Design review of a minibinder against a Corynebacterium TM2 domain-containing protein

The target was a TM2 domain-containing protein from Corynebacterium, or possibly one domain of it: MTNPYSNQQQQVDPAVLQRAQMQYDDRKKNQTVMWLLWLFLGYIGAHRYYLGNTGYAIGMTLTLGGLGMWALIDAFLINKAYARKNDEIRHRVFAENGVANM

The starting binder was an 83-residue minibinder: SALADATINEIRSVTDATIASESPFALREQISDFQGLMQVLANDLAEDDNTEEERRDIERMLDELAYNLGRLQDALAEVLANQ

Computed backbone of the complex, before any changes:
């Protein structure tokens, strides 16, 4: 009697990987939208609200971006925050499809 | 990087303007703001995703904030002594 389950969890079907990648592409945060939010509404932290950094963004809103200084510093930091958020989304999407985070 | 340089220049400009105001209220607010910005940068430095260049730039910005924080604190003390 063969063990039919031994290979299902150890191999990743290329079609499953493609679907997971397509779902991630649909759900990931858009970098252009993020930068436009920073450009026009950066003083209130709109780009941070978009990335789900709500506590951080509330701090920016209550201080009006430290008279622009916090928004300027955040232009330096925001691509890393974008990458962190999309990595979180990637982990979630790939886990929903039964694969390890790629 | 150009963004770090721009930030450093803005830190200096804001500090100079705030000191020139001779306003204890403005000086206290700017001190609080710089302390908050130092915390934001320190928190980001602690993340495990900085390149060597990014780390160096964050450290440069922190050094500039700390230096100008001291200038603001000294100016506040002088203004209060002259009330």
């Amino acid at each position: 009697m063969t063990n039919p389950y031994s290979n299902q969890q150890q191999q990743v079907d290329p079609a499953v990987l493609q679907r997971a990648q397509m779902q991630y592409d649909d759900r990931k945060k858009n970098q252009t939208v993020m930068w436009l939010l920073w450009l026009f509404l950066g003083y209130i932290g709109a780009h941070r609200y978009y990335l789900g950094n709500t506590g951080y963004a509330i701090g920016m809103t209550l201080t009006l971006g430290g008279l622009g200084m916090w928004a300027l510093i955040d232009a330096f930091l925001i691509n890393k925050a974008y990458a962190r958020k999309n990595d979180e989304i990637r982990h979630r999407v790939f886990a929903e499809n039964g694969v390890a985070n790629m | 990087s150009a963004l770090a340089d721009a930030t450093i220049n803005e830190i200096r400009s804001v500090t100079d303007a705030t000191i020139a105001s001779e306003s204890p209220f403005a000086l206290r607010e700017q001190i609080s703001d710089f302390q908050g910005l130092m915390q934001v940068l320190a928190n980001d430095l602690a993340e495990d995703d900085n390149t060597e260049e990014e780390r160096r730039d964050i450290e440069r910005m922190l050094d500039e904030l700390a230096y100008n924080l001291g200038r603001l604190q000294d100016a506040l003390a002088e203004v209060l002594a002259n009330q």

All structures and binding outcomes here were predicted, and none was measured.

Predicted binding by the first candidate, E10Y/P24A, trailed that of its parent, the starting design. The binder's Y10 lay against target M69 and L72, as E10 had, and position 24 made no steady contact in either form. Binder F34 gained contact with target M69, so the contacts did not explain the decline.

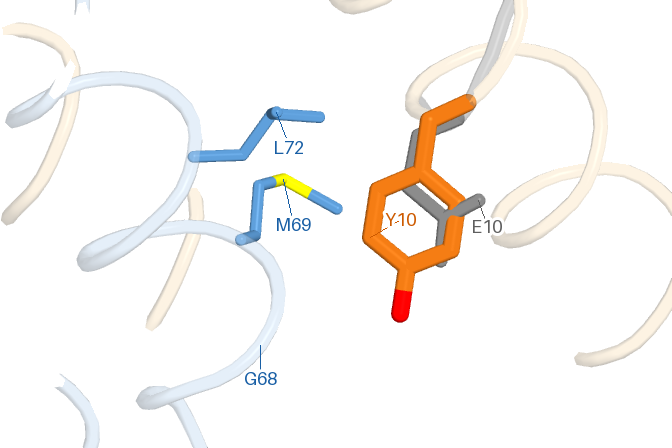
E10Y is shown with the old side chain in gray, the new one in orange, and target G68, M69 and L72 in blue. These views use one predicted model apiece and draw its polar contacts as dashes; the text follows the consensus of the predictions, so the two can differ.

With A6G/E10Q, binding dropped in the model. Q10 kept the contacts with target M69 and L72, and position 6 still only grazed L72. Glycine may have loosened the binder's first helix, although neither change was tested alone.

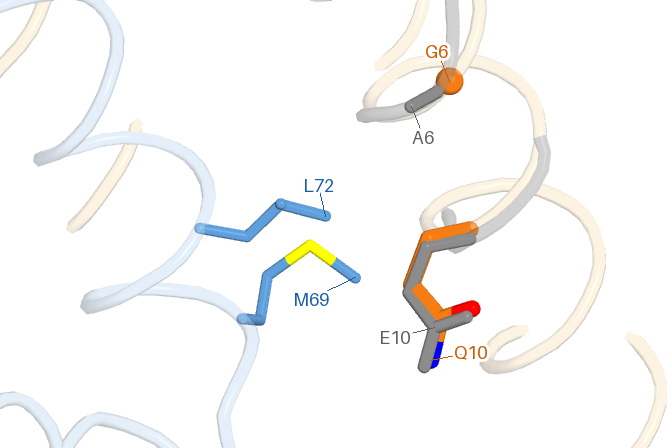
E10Q and A6G are shown beside target M69 and L72.

A4S/E10F was evaluated next and was predicted to bind more weakly than the parent. Binder A4 had brushed target F76, and E10 had rested on M69 and L72. The candidate could not be placed reliably, leaving no new contacts to interpret.

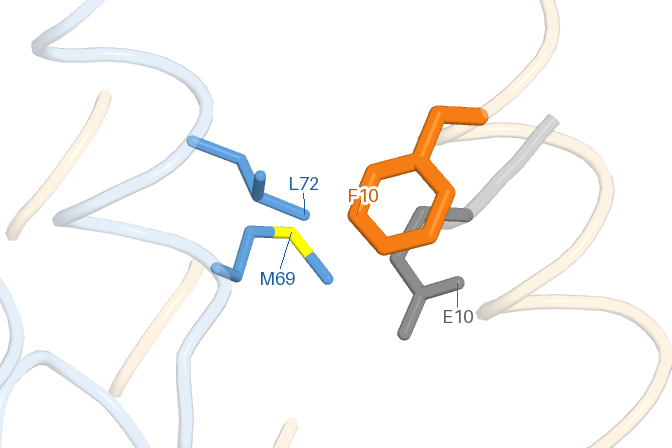
E10F is shown beside target M69 and L72.

Predicted binding by E10Y/F34I surpassed that of the parent. Y10 kept target M69 and L72, added G68, and hydrogen-bonded to the backbone of L67. Binder I34 just reached target M69 and V14 gained L67, while binder E54 lost its packing against K80. Tyrosine can cover nonpolar side chains while offering its hydroxyl to an exposed loop backbone. E10Y/P24A had lacked this bond, however, so any benefit from Y10 probably depended on the accompanying residues. This candidate became the parent.

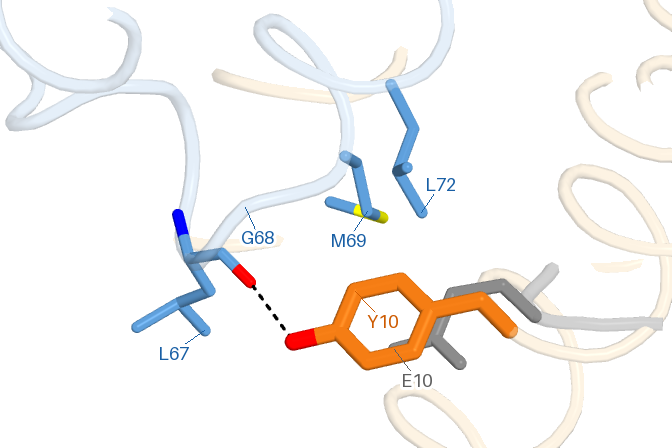
E10Y is shown with target L67, G68, M69 and L72.

With L37F/L65Y, modelled binding fell sharply. F37 met the same target residues as L37, namely M69, W70 and I73, and Y65 made fuller contact with I73. Yet binder Y10, V14 and L41 lost their packing against target G68, L67 and L77, respectively. The larger rings may have wedged the neighbouring surfaces apart.

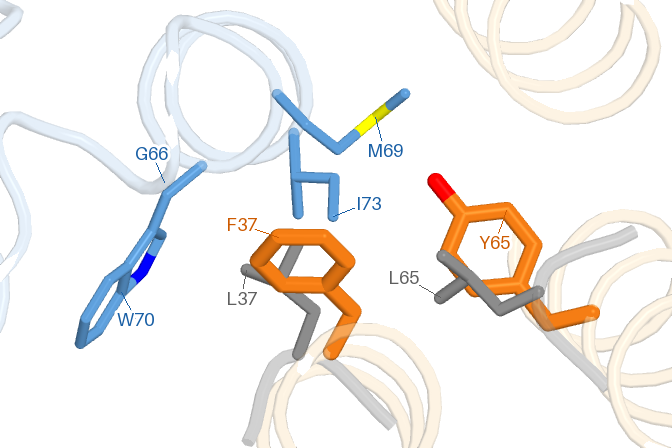
L37F and L65Y are shown with target G66, M69, W70 and I73.

The candidate Y10M/L41Y/E47Q/I58M was predicted to bind far more weakly than the parent, and no dependable pose emerged. Methionine could not supply the side-chain hydrogen bond to target L67, and tyrosine may have crowded the place of binder L41 against target I73 and L77. The four changes could not be separated.

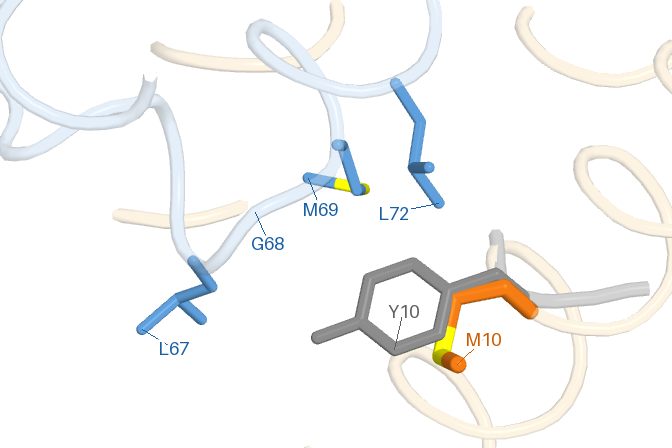
Y10M is shown laid onto the parent's pose, with target L67, G68, M69 and L72.

Computed binding by I34V/L41G lagged far behind that of the parent, again without a reliable placement. Binder I34 had only skimmed target M69, whereas L41 had covered I73 and L77. Glycine removes that packing and favors helices poorly, making it the likelier cause.

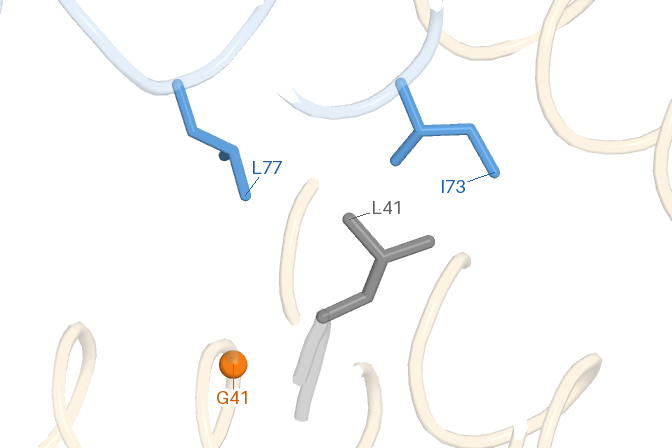
L41G is shown beside target I73 and L77.

With T15V/E54L, binding rose in the model. Binder E54 had only glanced target K80, but L54 settled against F76, an aromatic surface suited to leucine. Binder D49 gained packing and a salt bridge with target K80, while target R84 lost its salt bridge to D44 and its packing with E47. Position 15 stayed off the interface, so E54L was the more plausible contributor, though it was not isolated. Both changes were carried forward.

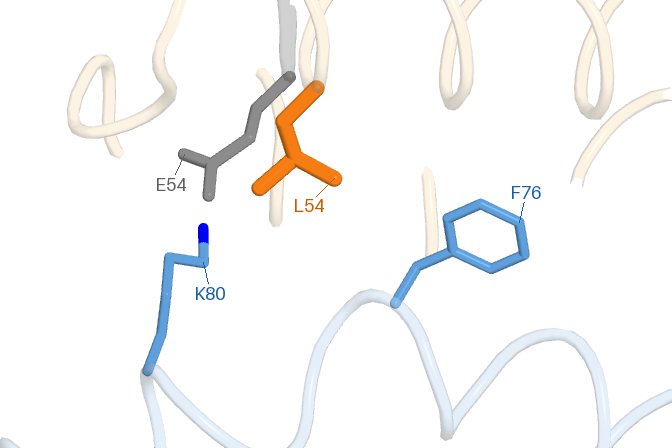
E54L is shown beside target F76 and K80.

Next came I34V/D49K/N50L/M61I, which was expected to bind much more weakly than the parent. K49 lost the aspartate's salt bridges to target K80 and R84, and L50 lost the asparagine's hydrogen bond to K80. Binder I61 added target I73 alongside F76, and V34 stayed marginal. Losing these polar partners, and placing a positive charge near two others, probably outweighed the added packing.

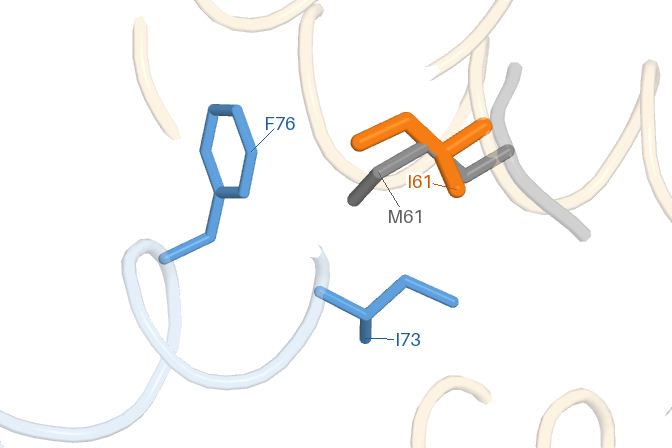
M61I is shown beside target I73 and F76.

Predicted binding by D33E/D44A resembled that of the parent. A44 gave up the salt bridge to target K80 but stayed against L77 and hydrogen-bonded to K80 through its own backbone. Binder E47 picked up a K80 salt bridge and packing on R84, which may have compensated. E33 eased away from target T63. The parent was retained.

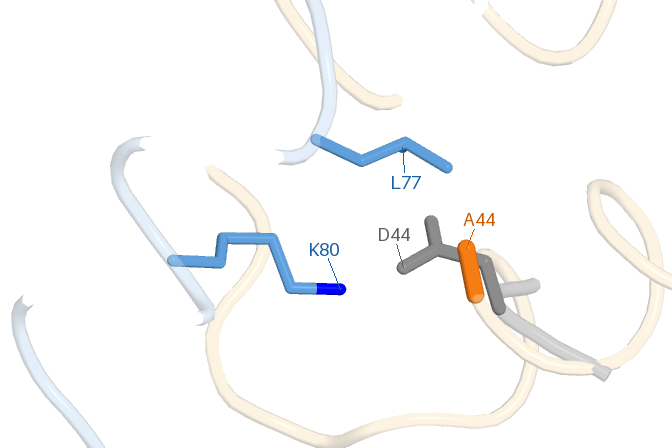
D44A is shown beside target L77 and K80.

With Q30N/L37F, computed binding declined. N30 lost a faint contact with target L67, and F37 again met M69, W70 and I73 without gaining a partner. Both candidates containing L37F had lost ground, suggesting that leucine fitted better, although each carried another change.

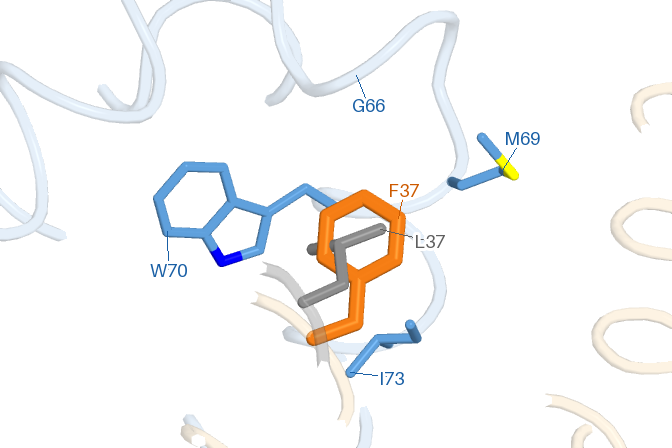
L37F is shown with target G66, M69, W70 and I73.

L37A/L41V/E47D/D49N was predicted to bind far more weakly than the parent and gave no trustworthy pose. It shortened two binder leucines that together had covered target M69, W70 and I73, and it removed the charge that paired D49 with target K80 and R84. Either loss could have mattered.

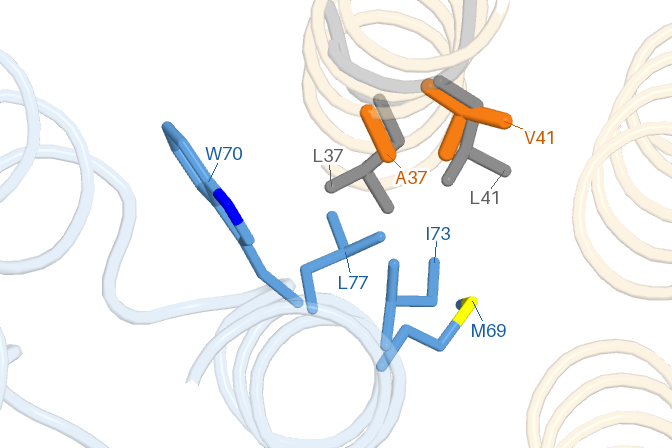
L37A and L41V are shown with target M69, W70, I73 and L77.

Modelled binding by L3R/Y10M/L41V/D44E fell far short of the parent's. R3 only brushed target F76, where leucine had packed, and M10 kept L72 but lost G68, M69 and the bond to L67. V41 still met target I73, and E44 formed salt bridges with both K80 and R84. The extra charge pairing and some new packing elsewhere apparently could not offset the losses along the binder's first helix.

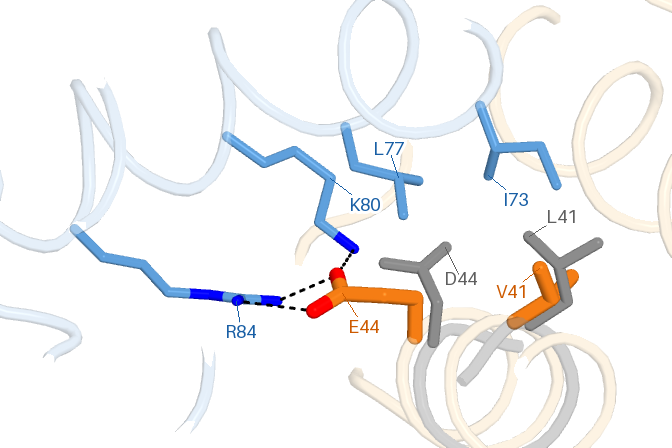
D44E and L41V are shown with target I73, L77, K80 and R84.

With L3M/D33E/V40I/D44A, predicted binding improved. M3 kept target F76, I40 kept Y56 and W70, and position 33 shifted from T63 to G66. A44 again bonded through its backbone to target K80, while binder E47 gained a salt bridge to K80 and packing on K80 and R84. Since D33E/D44A alone had been neutral, the gain probably involved L3M, V40I or both, perhaps through a closer fit to the same aromatic partners. This candidate became the parent.

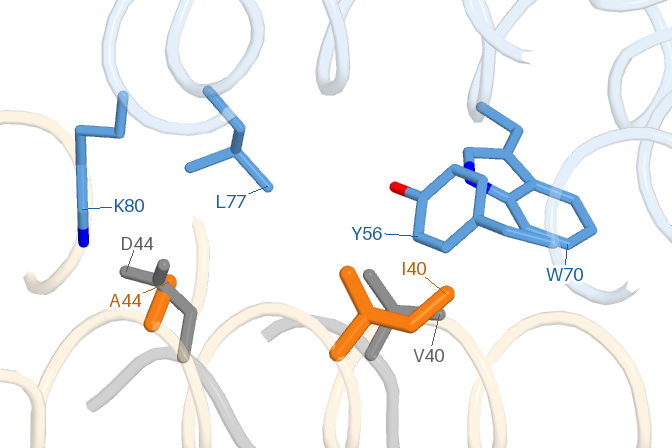
V40I and D44A are shown with target Y56, W70, L77 and K80.

Y10S/I11V was evaluated and was expected to bind much more weakly than the parent. S10 lost target L67, G68 and M69 and scarcely reached L72, while V11 retained M69. Serine has a hydroxyl but apparently lacked the reach and surface of tyrosine. Binder E47 also lost its packing against target K80 and R84.

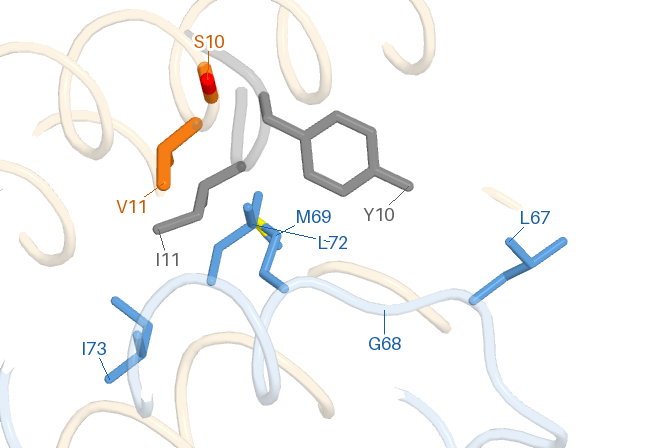
Y10S and I11V are shown with target L67, G68, M69, L72 and I73.

Predicted binding by S1R/D57E trailed that of the parent by a wide margin. Binder D57 had leaned on target F76 and S1 had grazed it, but neither replacement held a steady contact. Because D57E preserved the charge, any harm from it more likely reflected side-chain length.

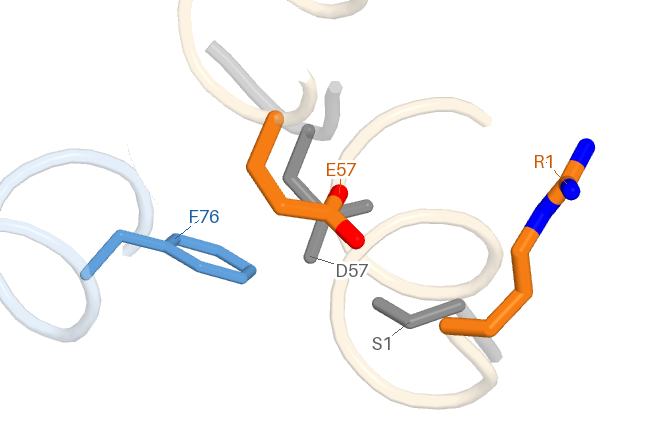
D57E and S1R are shown beside target F76.

With A4D/L65I, binding dropped steeply in the model. Binder A4 had sat against target F76, which D4 hardly reached, and position 65 remained at the edge of I73. The backbone bond from binder A44 to target K80 also disappeared. A carboxylate was probably a poor substitute for a methyl group beside the aromatic ring.

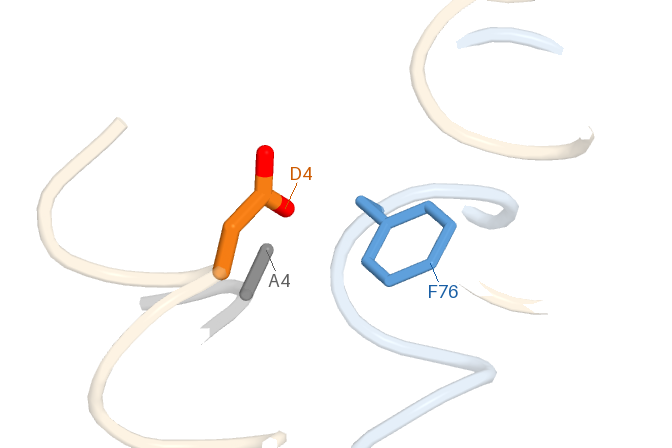
A4D is shown beside target F76.

Y10W/E33Q was predicted to bind about as strongly as the parent. W10 reproduced the hydrogen bond to the backbone of target L67 and the packing on G68, M69 and L72, while Q33 stayed against G66. Tryptophan also combines an aromatic surface with a hydrogen-bond donor, which may explain the tolerance. The parent was retained.

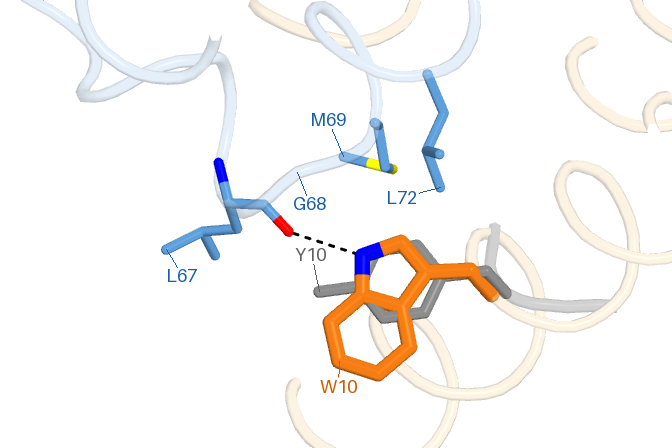
Y10W is shown with target L67, G68, M69 and L72.

The best design overall carried L3M/E10Y/T15V/D33E/F34I/V40I/D44A/E54L. It had a confidently modelled interface and was predicted to bind far better than the starting design.

Its sequence was: SAMADATINYIRSVVDATIASESPFALREQISEIQGLMQILANALAEDDNTEELRRDIERMLDELAYNLGRLQDALAEVLANQ

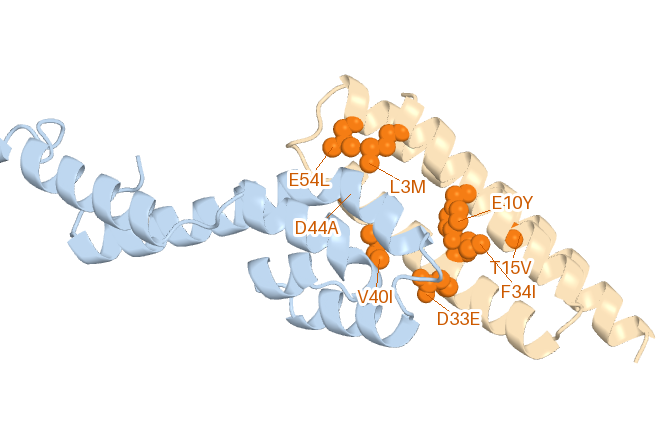
The final complex is shown with the target in pale blue, the binder in pale orange, and the side chains that differ from the start as orange spheres.

The predictions favored a binder that covered the target's nonpolar helical face and made polar contacts at both ends. At one end, binder position 10 did best with an aromatic hydrogen-bond donor, tyrosine or tryptophan, reaching the backbone of target L67 while covering G68, M69 and L72. In the middle, they favored aliphatic side chains, with binder I11 and V14 on target M69, L37 on M69, W70 and I73, I40 on Y56 and W70, and L41 on I73 and L77. Target F76 was best enclosed by a largely nonpolar group, comprising binder M3, A4, T7, L54, D57 and M61. At the other end, binder E47 and D49 supplied acidic partners for target K80 and R84, and N50 a hydrogen bond to K80, while alanine sufficed at position 44.

The predictions disfavored candidates with methionine or serine at binder position 10, larger or smaller replacements for L37 and L41, a charge at position 3 or 4, a longer acid at 57, or loss of the polar pair at 49 and 50. Each of these came with other changes, so they remain inferences about what to avoid.